# Designing a minibinder against a bacterial polyketide cyclase / dehydrase and lipid transport protein

The target was a bacterial protein of the polyketide cyclase / dehydrase and lipid transport family, or possibly one domain of it.

Target sequence: MADTYTVSRTLVVDAPPERVHAQLADFHRWAAWSPWEDVDPALERSYEGAGSGVGAVYRWSGNRRAGRGRMEITESRPPALVRVDLTFEKPFKAHNDTWFEVVPEGAGSRVTWTMTGRLTVVTRLMGLFSSMDKFLGPDFEKGLQRLKTVSESAAA

Starting binder sequence: DEDDEDFSYHMRMLLIRAAALLERLKENGDEEDEEDIEELEEFLSWYFDNEEELERFIRSIFQ

Folding the sequences together gives this model.
């Protein structure tokens, strides 16, 4: 069934793949780079399951813009991959598969962040006048730029 | 950090279109639309403090 959407962005990070992967595999570290951390200064967070890697679970509950949901790391292959099951509860129920691919590039890394999801009535409405790429792409770019900053600073 | 006191233009347009579609589907009364109606109601209810506020928003679209 071709009733899905995909958003993807790529950025080169001047840090070794292992350092980038470590930022991605631990939800506690996401607070320093995630594009959605700025949306609600009073965001409620909880962490369950594994401390990092497969089976780590993060839950959030926030204001109208941040929504409510959870993430679970379903695959972690150091240094190349972190895959996350993303489930929204608010503003509407949705399930997304999202992952990061980390490929060596010289002494650094090329990092690609990809998300897929199913088209529902609300996401189809989003697509009628603006693509899902336009809604989510800027957030992905912002997050990758922040990931770059924190990954490169850890070398110091 | 942006000091954004309003929904973005795209979000406001999305809310308007969601509300209009919801009204149309409810007028049709087709049982096949029940899941879409539920999703639209859930989505819209997140952005309004109560049913009265949502109802006023919906009516304003058709004025």
């Amino acid at each position: 069934m071709a009733d899905t959407y995909t958003v993807s962005r790529t950025l080169v990070v001047d840090a070794p793949p292992e350092r980038v992967h470590a930022q991605l595999a631990d939800f506690h570290r996401w607070a320093a780079w995630s594009p959605w951390e700025d949306v609600d200064p009073a965001l409620e967070r909880s962490y369950e399951g594994a401390g990092s890697g497969v089976g780590a679970v993060y839950r959030w509950s926030g204001n109208r813009r941040a929504g409510r949901g959870r993430m679970e790391i379903t695959e972690s292959r150091p240094p190349a991959l972190v895959r996350v099951d993303l489930t929204f509860e608010k503003p509407f129920k949705a399930h997304n598969d999202t992952w990061f691919e980390v490929v060596p590039e010289g002494a650094g890394s090329r990092v690609t962040w990809t998300m897929t999801g199913r088209l529902t009535v609300v996401t189809r409405l989003m697509g009628l006048f603006s693509s899902m790429d336009k809604f989510l792409g800027p957030d992905f770019e912002k997050g990758l730029q922040r990931l770059k900053t924190v990954s490169e600073s850890a070398a110091a | 950090d942006e000091d954004d006191e309003d929904f973005s233009y795209h979000m406001r347009m999305l809310l308007i279109r969601a509300a209009a579609l919801l009204e149309r589907l409810k007028e049709n009364g087709d049982e096949e639309d029940e899941e879409d109606i539920e999703e639209l109601e859930e989505f819209l209810s997140w952005y309004f403090d109560n049913e009265e506020e949502l109802e006023r928003f919906i009516r304003s679209i058709f004025q």

All structures and binding outcomes described here were predicted by computation, and none was measured in an experiment.

## Round 1: Met13 to Arg

Replacing Met13 with Arg, in the binder's first helix, left predicted binding about where it was. The methionine had rested against the target's Phe129, whereas the arginine found no lasting partner. Giving up this hydrophobic contact cost nothing evident, which suggested that it contributed little in this design. The starting sequence remained the current lead.

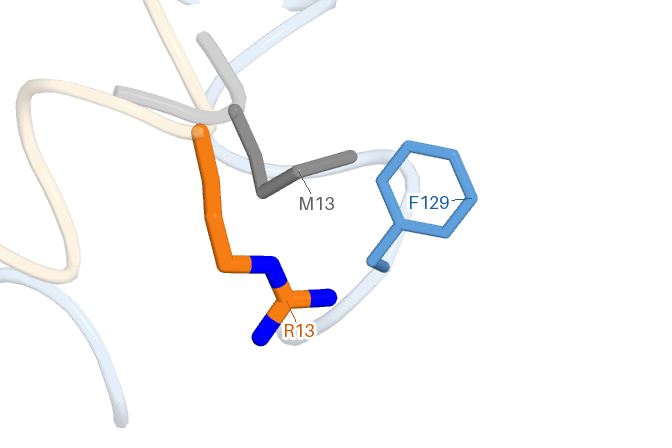
Binder Met13 to Arg beside target Phe129, with the old side chain in gray, the new one in orange and the target residue in blue. Throughout, dashed lines are the polar contacts of just the one model drawn; only those that persist from model to model count as bonds in the text.

## Round 2: Asp36 to Phe and Phe43 to Met

Two replacements in the binder's second helix, Asp36 to Phe and Phe43 to Met, were predicted to weaken binding severely. Asp36 had lain against target Val121, and the Phe43 ring against a nonpolar cluster formed by target Pro91, Phe92 and Val122. The variant could not be placed reliably on the target, so there were no new contacts to inspect. Either added bulk at position 36 or the loss of a rigid ring at 43 might have been responsible. Neither was kept.

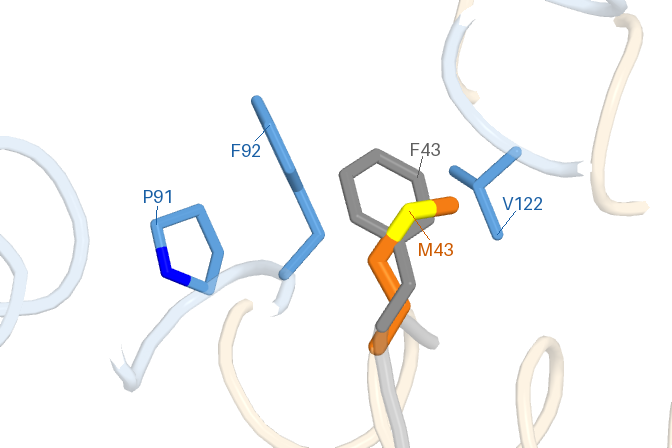
Binder Phe43 to Met, shown with target Pro91, Phe92 and Val122.

## Round 3: Leu40 to Tyr

Leu40 to Tyr, midway along the binder's second helix, produced a large predicted loss and was discarded. Leucine had made an aliphatic contact with target Val121; with tyrosine, no convincing arrangement of the complex emerged. A reasonable inference was that this spot suited the shape of leucine and could not accommodate a longer ring with a polar tip.

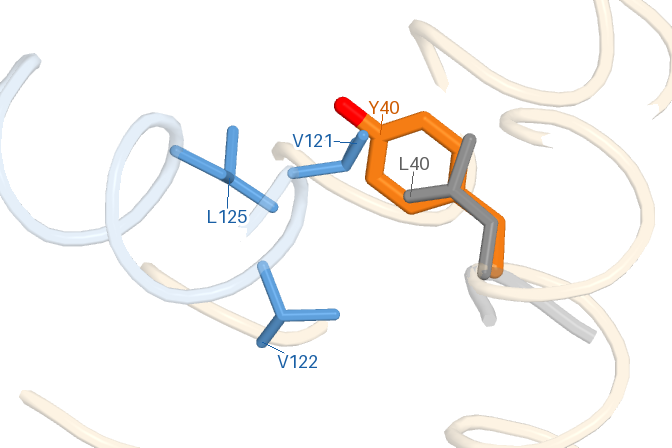
Binder Leu40 to Tyr near target Val121, Val122 and Leu125.

## Round 4: Leu21 to Ala and Phe43 to Leu

A binder carrying Leu21 to Ala in the first helix and Phe43 to Leu in the second scored below the current lead. Alanine no longer reached target Leu125, and Leu43 held on to target Pro91 and Val122 but lost Phe92. Elsewhere, binder Glu39 lost its hydrogen bond to the target's Val122 backbone and binder Glu42 its salt bridge to target Lys90, while binder Tyr47 gained a hydrogen bond to the target's Arg64 backbone. Both smaller side chains probably buried less nonpolar surface, though their shares of the loss could not be separated. The lead was unchanged.

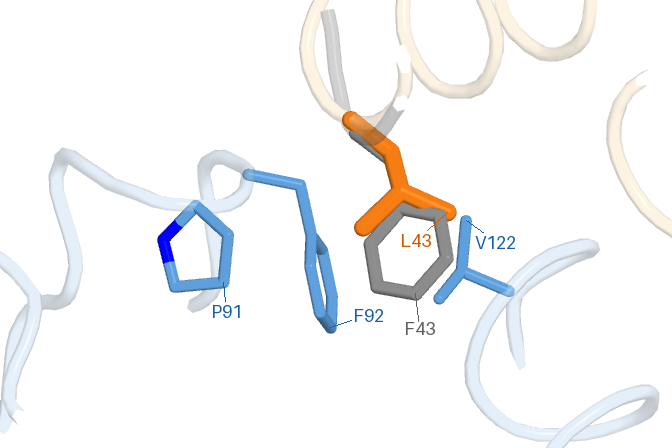
Binder Phe43 to Leu among target Pro91, Phe92 and Val122.

## Round 5: Leu14 to Gly and Asp36 to Pro

Together, Leu14 to Gly in the binder's first helix and Asp36 to Pro in its second were predicted to diminish binding greatly. Leu14 had covered target Leu125 and Met126, and Asp36 had adjoined target Val121, but the variant gave no trustworthy bound structure. Glycine removes the side chain and loosens a helix, while proline lacks the amide hydrogen used in helical hydrogen bonding. The pair may therefore have damaged the fold as well as the interface, and it was dropped.

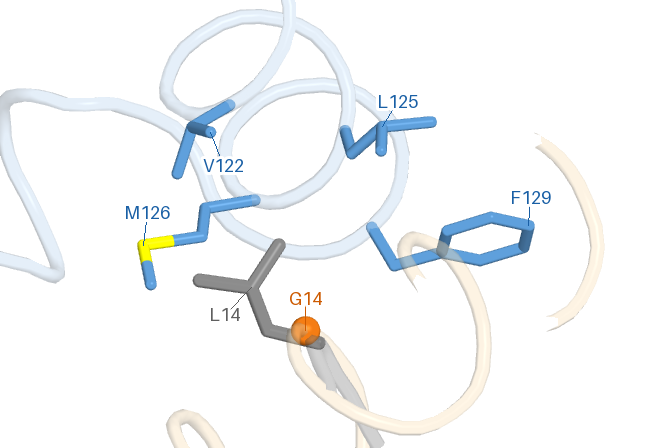
Binder Leu14 to Gly, with target Val122, Leu125, Met126 and Phe129.

## Round 6: His10 to Glu

With His10 to Glu in its first helix, the binder scored about level with the current lead. Histidine had leaned on target Phe135, and glutamate made no persistent contact, as might be expected of a carboxylate facing a nonpolar ring. The histidine had apparently been gaining little from its neighbor. The starting design stayed in place.

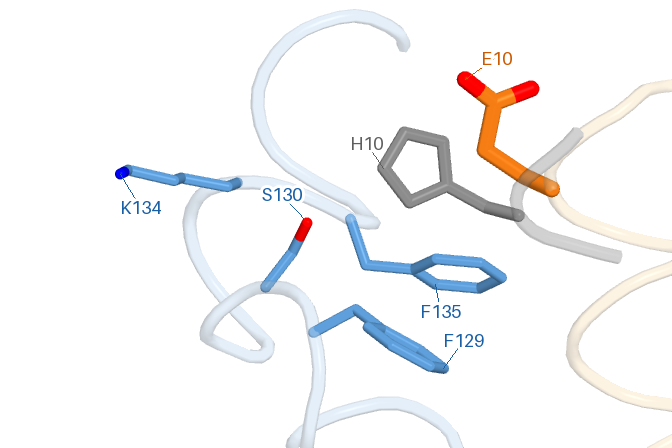
Binder His10 to Glu near target Phe129, Ser130, Lys134 and Phe135.

## Round 7: His10 to Phe

At the same binder position, His10 to Phe was predicted to strengthen binding. Where histidine had met only Phe135 on the target, phenylalanine engaged Met126, Phe129 and Phe135. A fully nonpolar ring presumably matched this patch of methionine and aromatic side chains better than a polar imidazole, which is costlier to remove from water. Binder Arg17 lost its close contact with target Phe129, but the balance was favorable, and the Phe10 variant became the current lead.

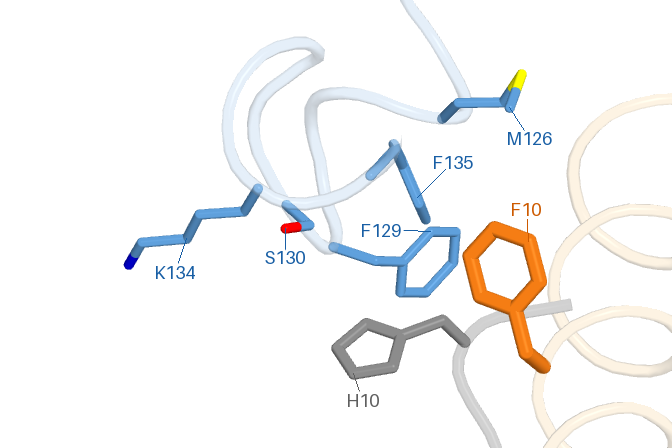
Binder His10 to Phe, shown with target Met126, Phe129, Ser130, Lys134 and Phe135.

## Round 8: Arg17 to Leu and Phe62 to Leu

A predicted gain followed from Arg17 to Leu in the binder's first helix, combined with Phe62 to Leu in its third. Arg17 had only grazed target Leu125 and Phe129, whereas Leu17 settled against Phe129. Position 62 had no stable contact with the target before or after. Exchanging a charge for a hydrocarbon beside an aromatic ring was the more visible explanation, but an effect of Leu62 on the binder's own fold could not be excluded. Both replacements were carried forward.

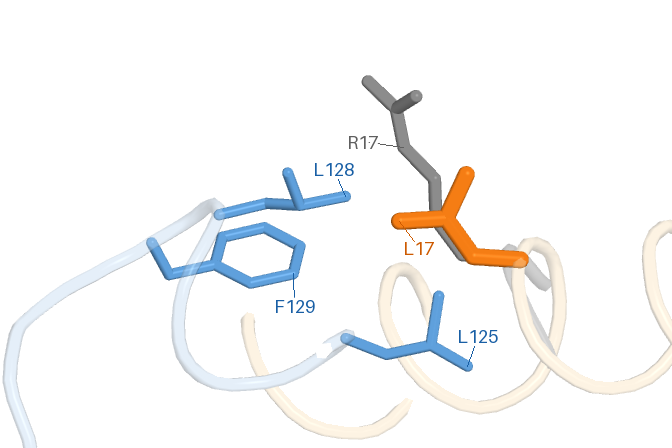
Binder Arg17 to Leu beside target Leu125, Leu128 and Phe129.

## Round 9: Phe7 to Tyr and Phe48 to Leu

Phe7 to Tyr in the binder's first helix and Phe48 to Leu in the loop after its second made no appreciable difference to predicted binding. Either ring at position 7 lay along target Arg65, so the hydroxyl brought no new interaction. Phe48 had merely brushed target Arg64, and leucine let that marginal contact go. A nearly unaltered interface fitted the neutral outcome, and the current lead kept both phenylalanines.

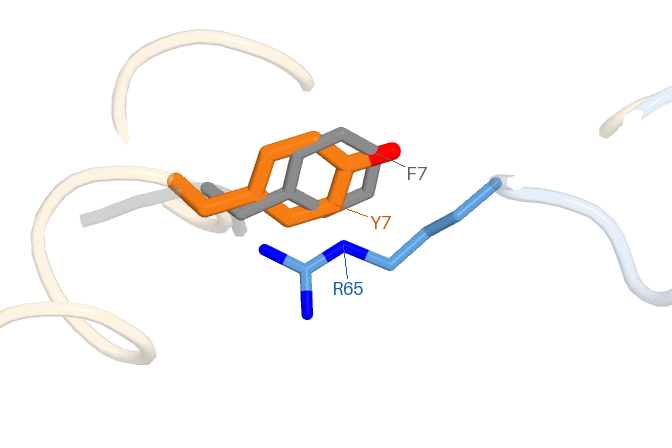
Binder Phe7 to Tyr next to target Arg65.

## Round 10: Phe7 to Asp and Leu40 to Val

Pairing Phe7 to Asp in the binder's first helix with Leu40 to Val in its second gave a variant that scored far below the current lead. Aspartate lost the ring's contact with target Arg65 and formed no salt bridge in its place, despite the complementary charge. Val40 still touched target Val121, and binder Glu39 added a hydrogen bond to that residue's backbone. The missing ring could have mattered, as could valine's shorter reach and poorer helix propensity. Neither replacement was retained.

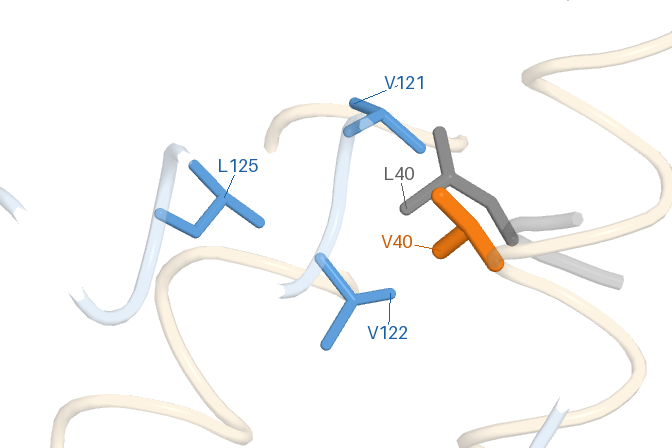
Binder Leu40 to Val, with target Val121, Val122 and Leu125.

## Round 11: Phe10 to Leu

On its own, Phe10 to Leu in the binder's first helix was predicted to diminish binding. In the current lead the ring sat against target Phe129 and Phe135; leucine just skimmed Phe129 and no longer engaged Phe135. Hydrophobicity alone thus seemed insufficient here, and the reach and flat face of phenylalanine probably helped it span the target's rings. Phe10 stayed.

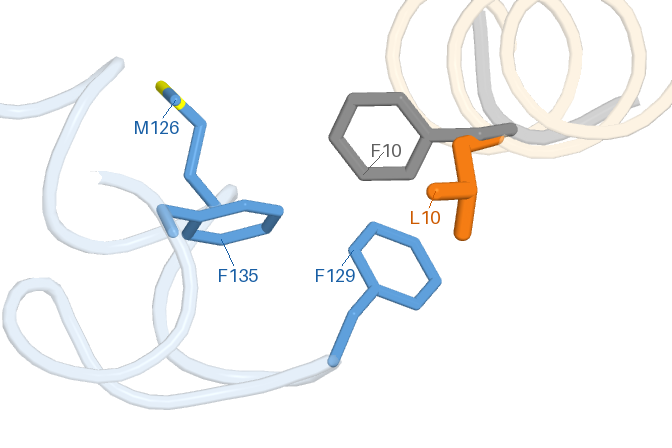
Binder Phe10 to Leu near target Met126, Phe129 and Phe135.

## Round 12: Leu40 to Gly and Glu42 to His

Leu40 to Gly and Glu42 to His, both in the binder's second helix, brought a steep predicted loss. Leu40 had contacted target Val121, while Glu42 had lain against target Phe92 and formed a salt bridge with target Lys93. The variant's placement was too uncertain for its contacts to be read. Stripping away the leucine and making the helix more flexible was a plausible cause, in keeping with the earlier losses involving position 40, although the histidine may have contributed. The pair was rejected.

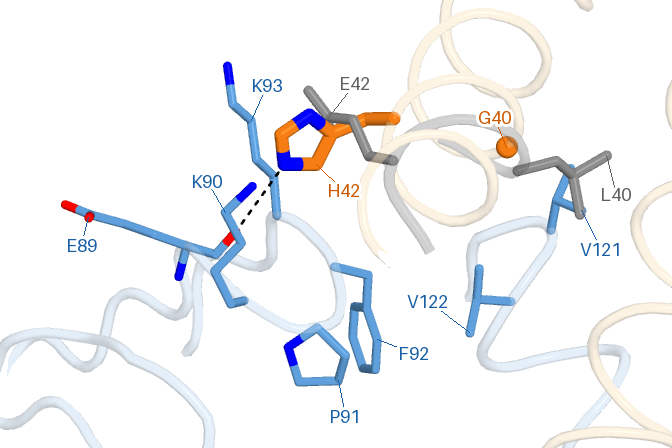
Binder Glu42 to His and Leu40 to Gly, with target Glu89 through Lys93, Val121 and Val122.

## Round 13: Phe43 to Leu

Tried this time without a partner, Phe43 to Leu in the binder's second helix was predicted to weaken binding. As in round 4, leucine preserved the contacts with target Pro91 and Val122 and gave up the one with Phe92. New hydrogen bonds, from binder Glu42 to the target's Lys93 backbone and from binder Tyr47 to its Arg64 backbone, did not make up the difference. This pointed to the meeting of binder Phe43 and target Phe92 as a useful aromatic interaction, and the current lead stood.

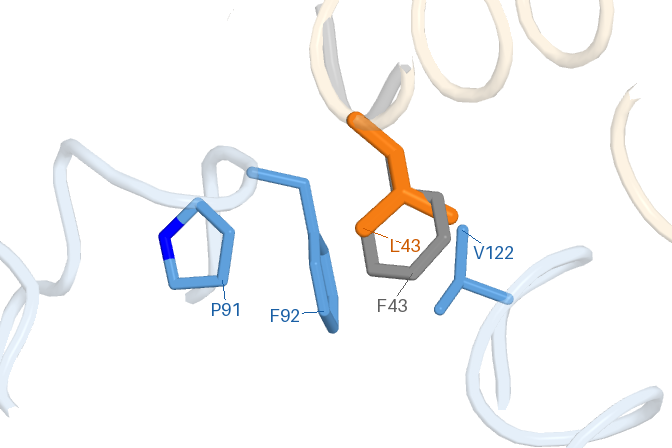
Binder Phe43 to Leu beside target Pro91, Phe92 and Val122.

## Round 14: Glu42 to Ser and Tyr47 to Asn

In the binder's second helix, Glu42 to Ser and Tyr47 to Asn were jointly predicted to boost binding. Serine gave up the salt bridge to target Lys93, stayed against target Phe92 and formed a hydrogen bond to the backbone of target Pro91. Tyr47 had contacted target Arg64 and Pro91, with a hydrogen bond from its own backbone to Arg64, whereas Asn47 made only glancing contact with that arginine. A new hydrogen bond also joined the backbones of binder Phe43 and target Pro91.

The smaller side chains may have let the helix sit more snugly against the target's Pro91 loop, though neither could be credited individually. Both entered the current lead.

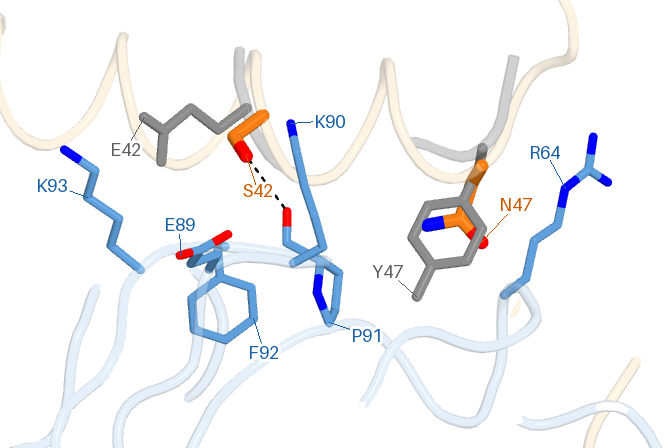
Binder Glu42 to Ser and Tyr47 to Asn, with target Arg64 and Glu89 through Lys93.

## Round 15: Asp6 to Asn and Arg59 to Glu

Predicted binding held steady after Asp6 to Asn in the binder's first helix and Arg59 to Glu in its third. Neither position engaged the target consistently, with either the old or the new side chain. Removing one charge and reversing another was presumably tolerated because both lay outside the contact surface. The replacements were not adopted.

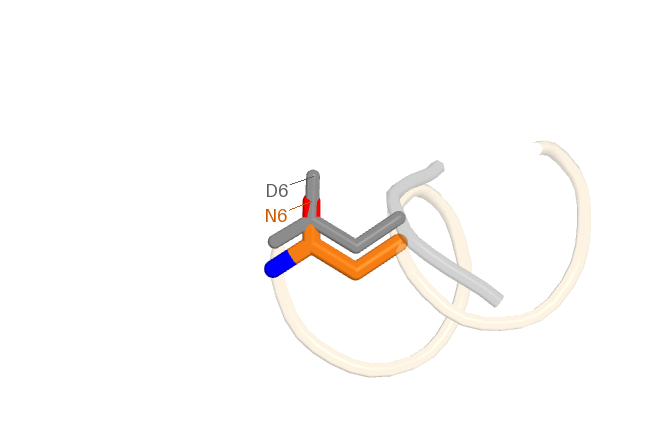
Binder Asp6 to Asn, with no target residue near enough to be drawn.

## Round 16: Phe10 to Trp and Asp49 to Thr

The combination of Phe10 to Trp in the binder's first helix and Asp49 to Thr in the loop after its second scored below the current lead. Tryptophan kept the contact with target Phe129 but, despite its size, lost target Phe135. Threonine, being neutral, could not maintain the salt bridge from Asp49 to target Arg64. A poorer ring fit, the missing charge pair or both might have explained the loss, and the lead was left as it was.

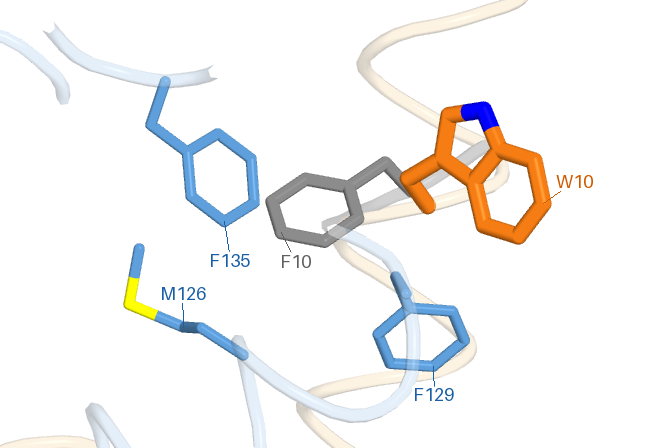
Binder Phe10 to Trp among target Met126, Phe129 and Phe135.

## Round 17: Ala20 to Ile and Ser42 to Asp

Ala20 to Ile in the binder's first helix, with Ser42 to Asp in its second, yielded neither a clear predicted gain nor a loss. Position 20 remained out of regular contact with the target. Asp42 still touched target Phe92 but lacked serine's hydrogen bond to the Pro91 backbone, and binder Glu39 no longer nestled against target Thr120. Unless the isoleucine compensated indirectly, the serine's hydrogen bond was dispensable, a caution against attributing the gain in round 14 to that bond alone. The current lead kept Ala20 and Ser42.

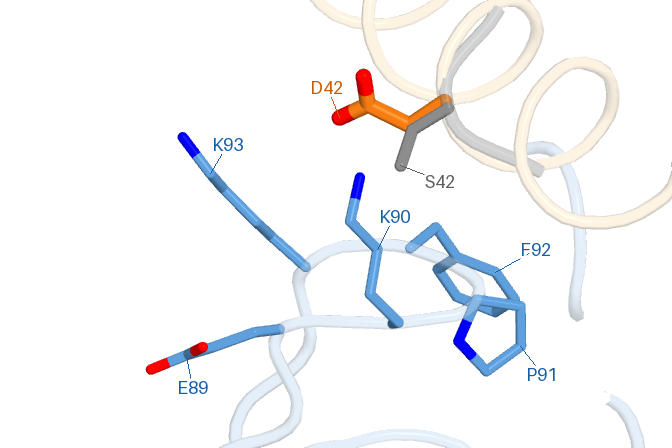
Binder Ser42 to Asp alongside target Glu89, Lys90, Pro91, Phe92 and Lys93.

## Round 18: Leu14 to Phe and Phe43 to Tyr

Leu14 to Phe in the binder's first helix and Phe43 to Tyr in its second were predicted to weaken binding sharply. Phe14 retained target Leu125 and Met126 and added Phe129. Tyr43 retained target Pro91, Phe92 and Val122, although its backbone hydrogen bond to Pro91 was gone. These modest contact changes did not explain so large a loss. Crowding by the larger side chains, or burial of the tyrosine hydroxyl without a partner, remained conjectures. The variant was set aside.

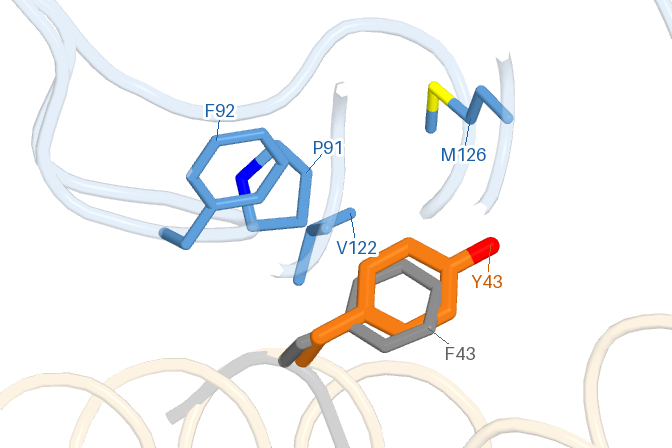
Binder Phe43 to Tyr, with target Pro91, Phe92, Val122 and Met126.

## Round 19: Phe10 to Trp and Leu40 to Pro

A large predicted loss came with Phe10 to Trp in the binder's first helix and Leu40 to Pro in its second. Phe10 had bridged target Phe129 and Phe135, and Leu40 had met target Val121, but no dependable binding mode was found for the variant. Since a Trp10 design had still docked in round 16, proline in the middle of a helix was the likelier source of disruption, though it was not tested alone. Neither replacement was taken up.

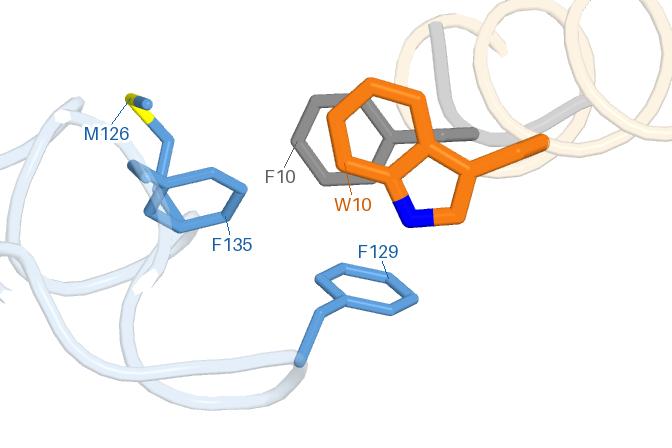
Binder Phe10 to Trp near target Met126, Phe129 and Phe135, with the variant superimposed on the earlier design's bound position.

## The final design

The best design overall was the lead established in round 14. It carried His10 to Phe, Arg17 to Leu, Glu42 to Ser, Tyr47 to Asn and Phe62 to Leu. It scored far above the starting binder, and its interface was modelled with confidence.

Final binder sequence: DEDDEDFSYFMRMLLILAAALLERLKENGDEEDEEDIEELESFLSWNFDNEEELERFIRSILQ

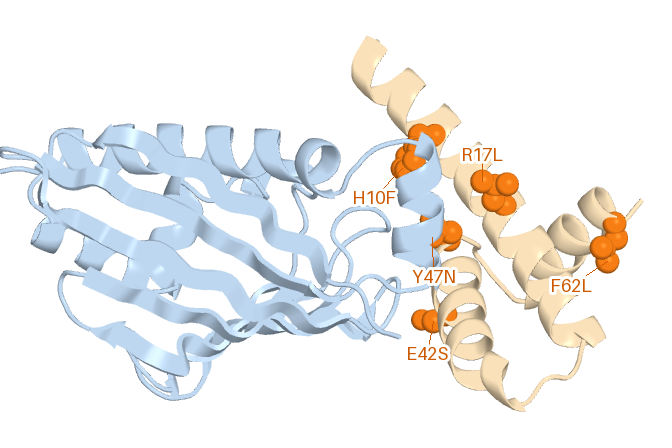
The whole final complex, with the target in pale blue, the binder in pale orange and the side chains that differ from the start as orange spheres.

## What this target wants from a binder

The predictions favored a hydrophobic face on the binder's first helix, with Phe10, Leu14, Leu17 and Leu21 covering target Leu125, Met126, Phe129 and Phe135. The evidence was clearest at position 10, where phenylalanine scored above both histidine and leucine. On the binder's second helix, they favored Leu40 against target Val121 and Phe43 against target Pro91, Phe92 and Val122. Every variant that altered either position scored below its lead, although most carried another replacement too.

Around this core, the favored model had polar contacts from binder Asp4 to target Arg65, Asp49 to target Arg64, and Glu39 to target Thr120 and the Val122 backbone. Binder Phe7 lay along target Arg65, and binder Trp46 against the target loops bearing Arg64 and Pro91. None of these was tested in isolation. Smaller polar residues at binder positions 42 and 47 were favored as a pair, even at the price of a salt bridge, while position 13 tolerated arginine in the starting design.

The predictions argued against glycine or proline in the contacting helices, against trimming the central hydrophobic side chains, and against enlarging them. They favored a close match in size and shape: leucine at binder positions 14 and 40, and phenylalanine at 10 and 43.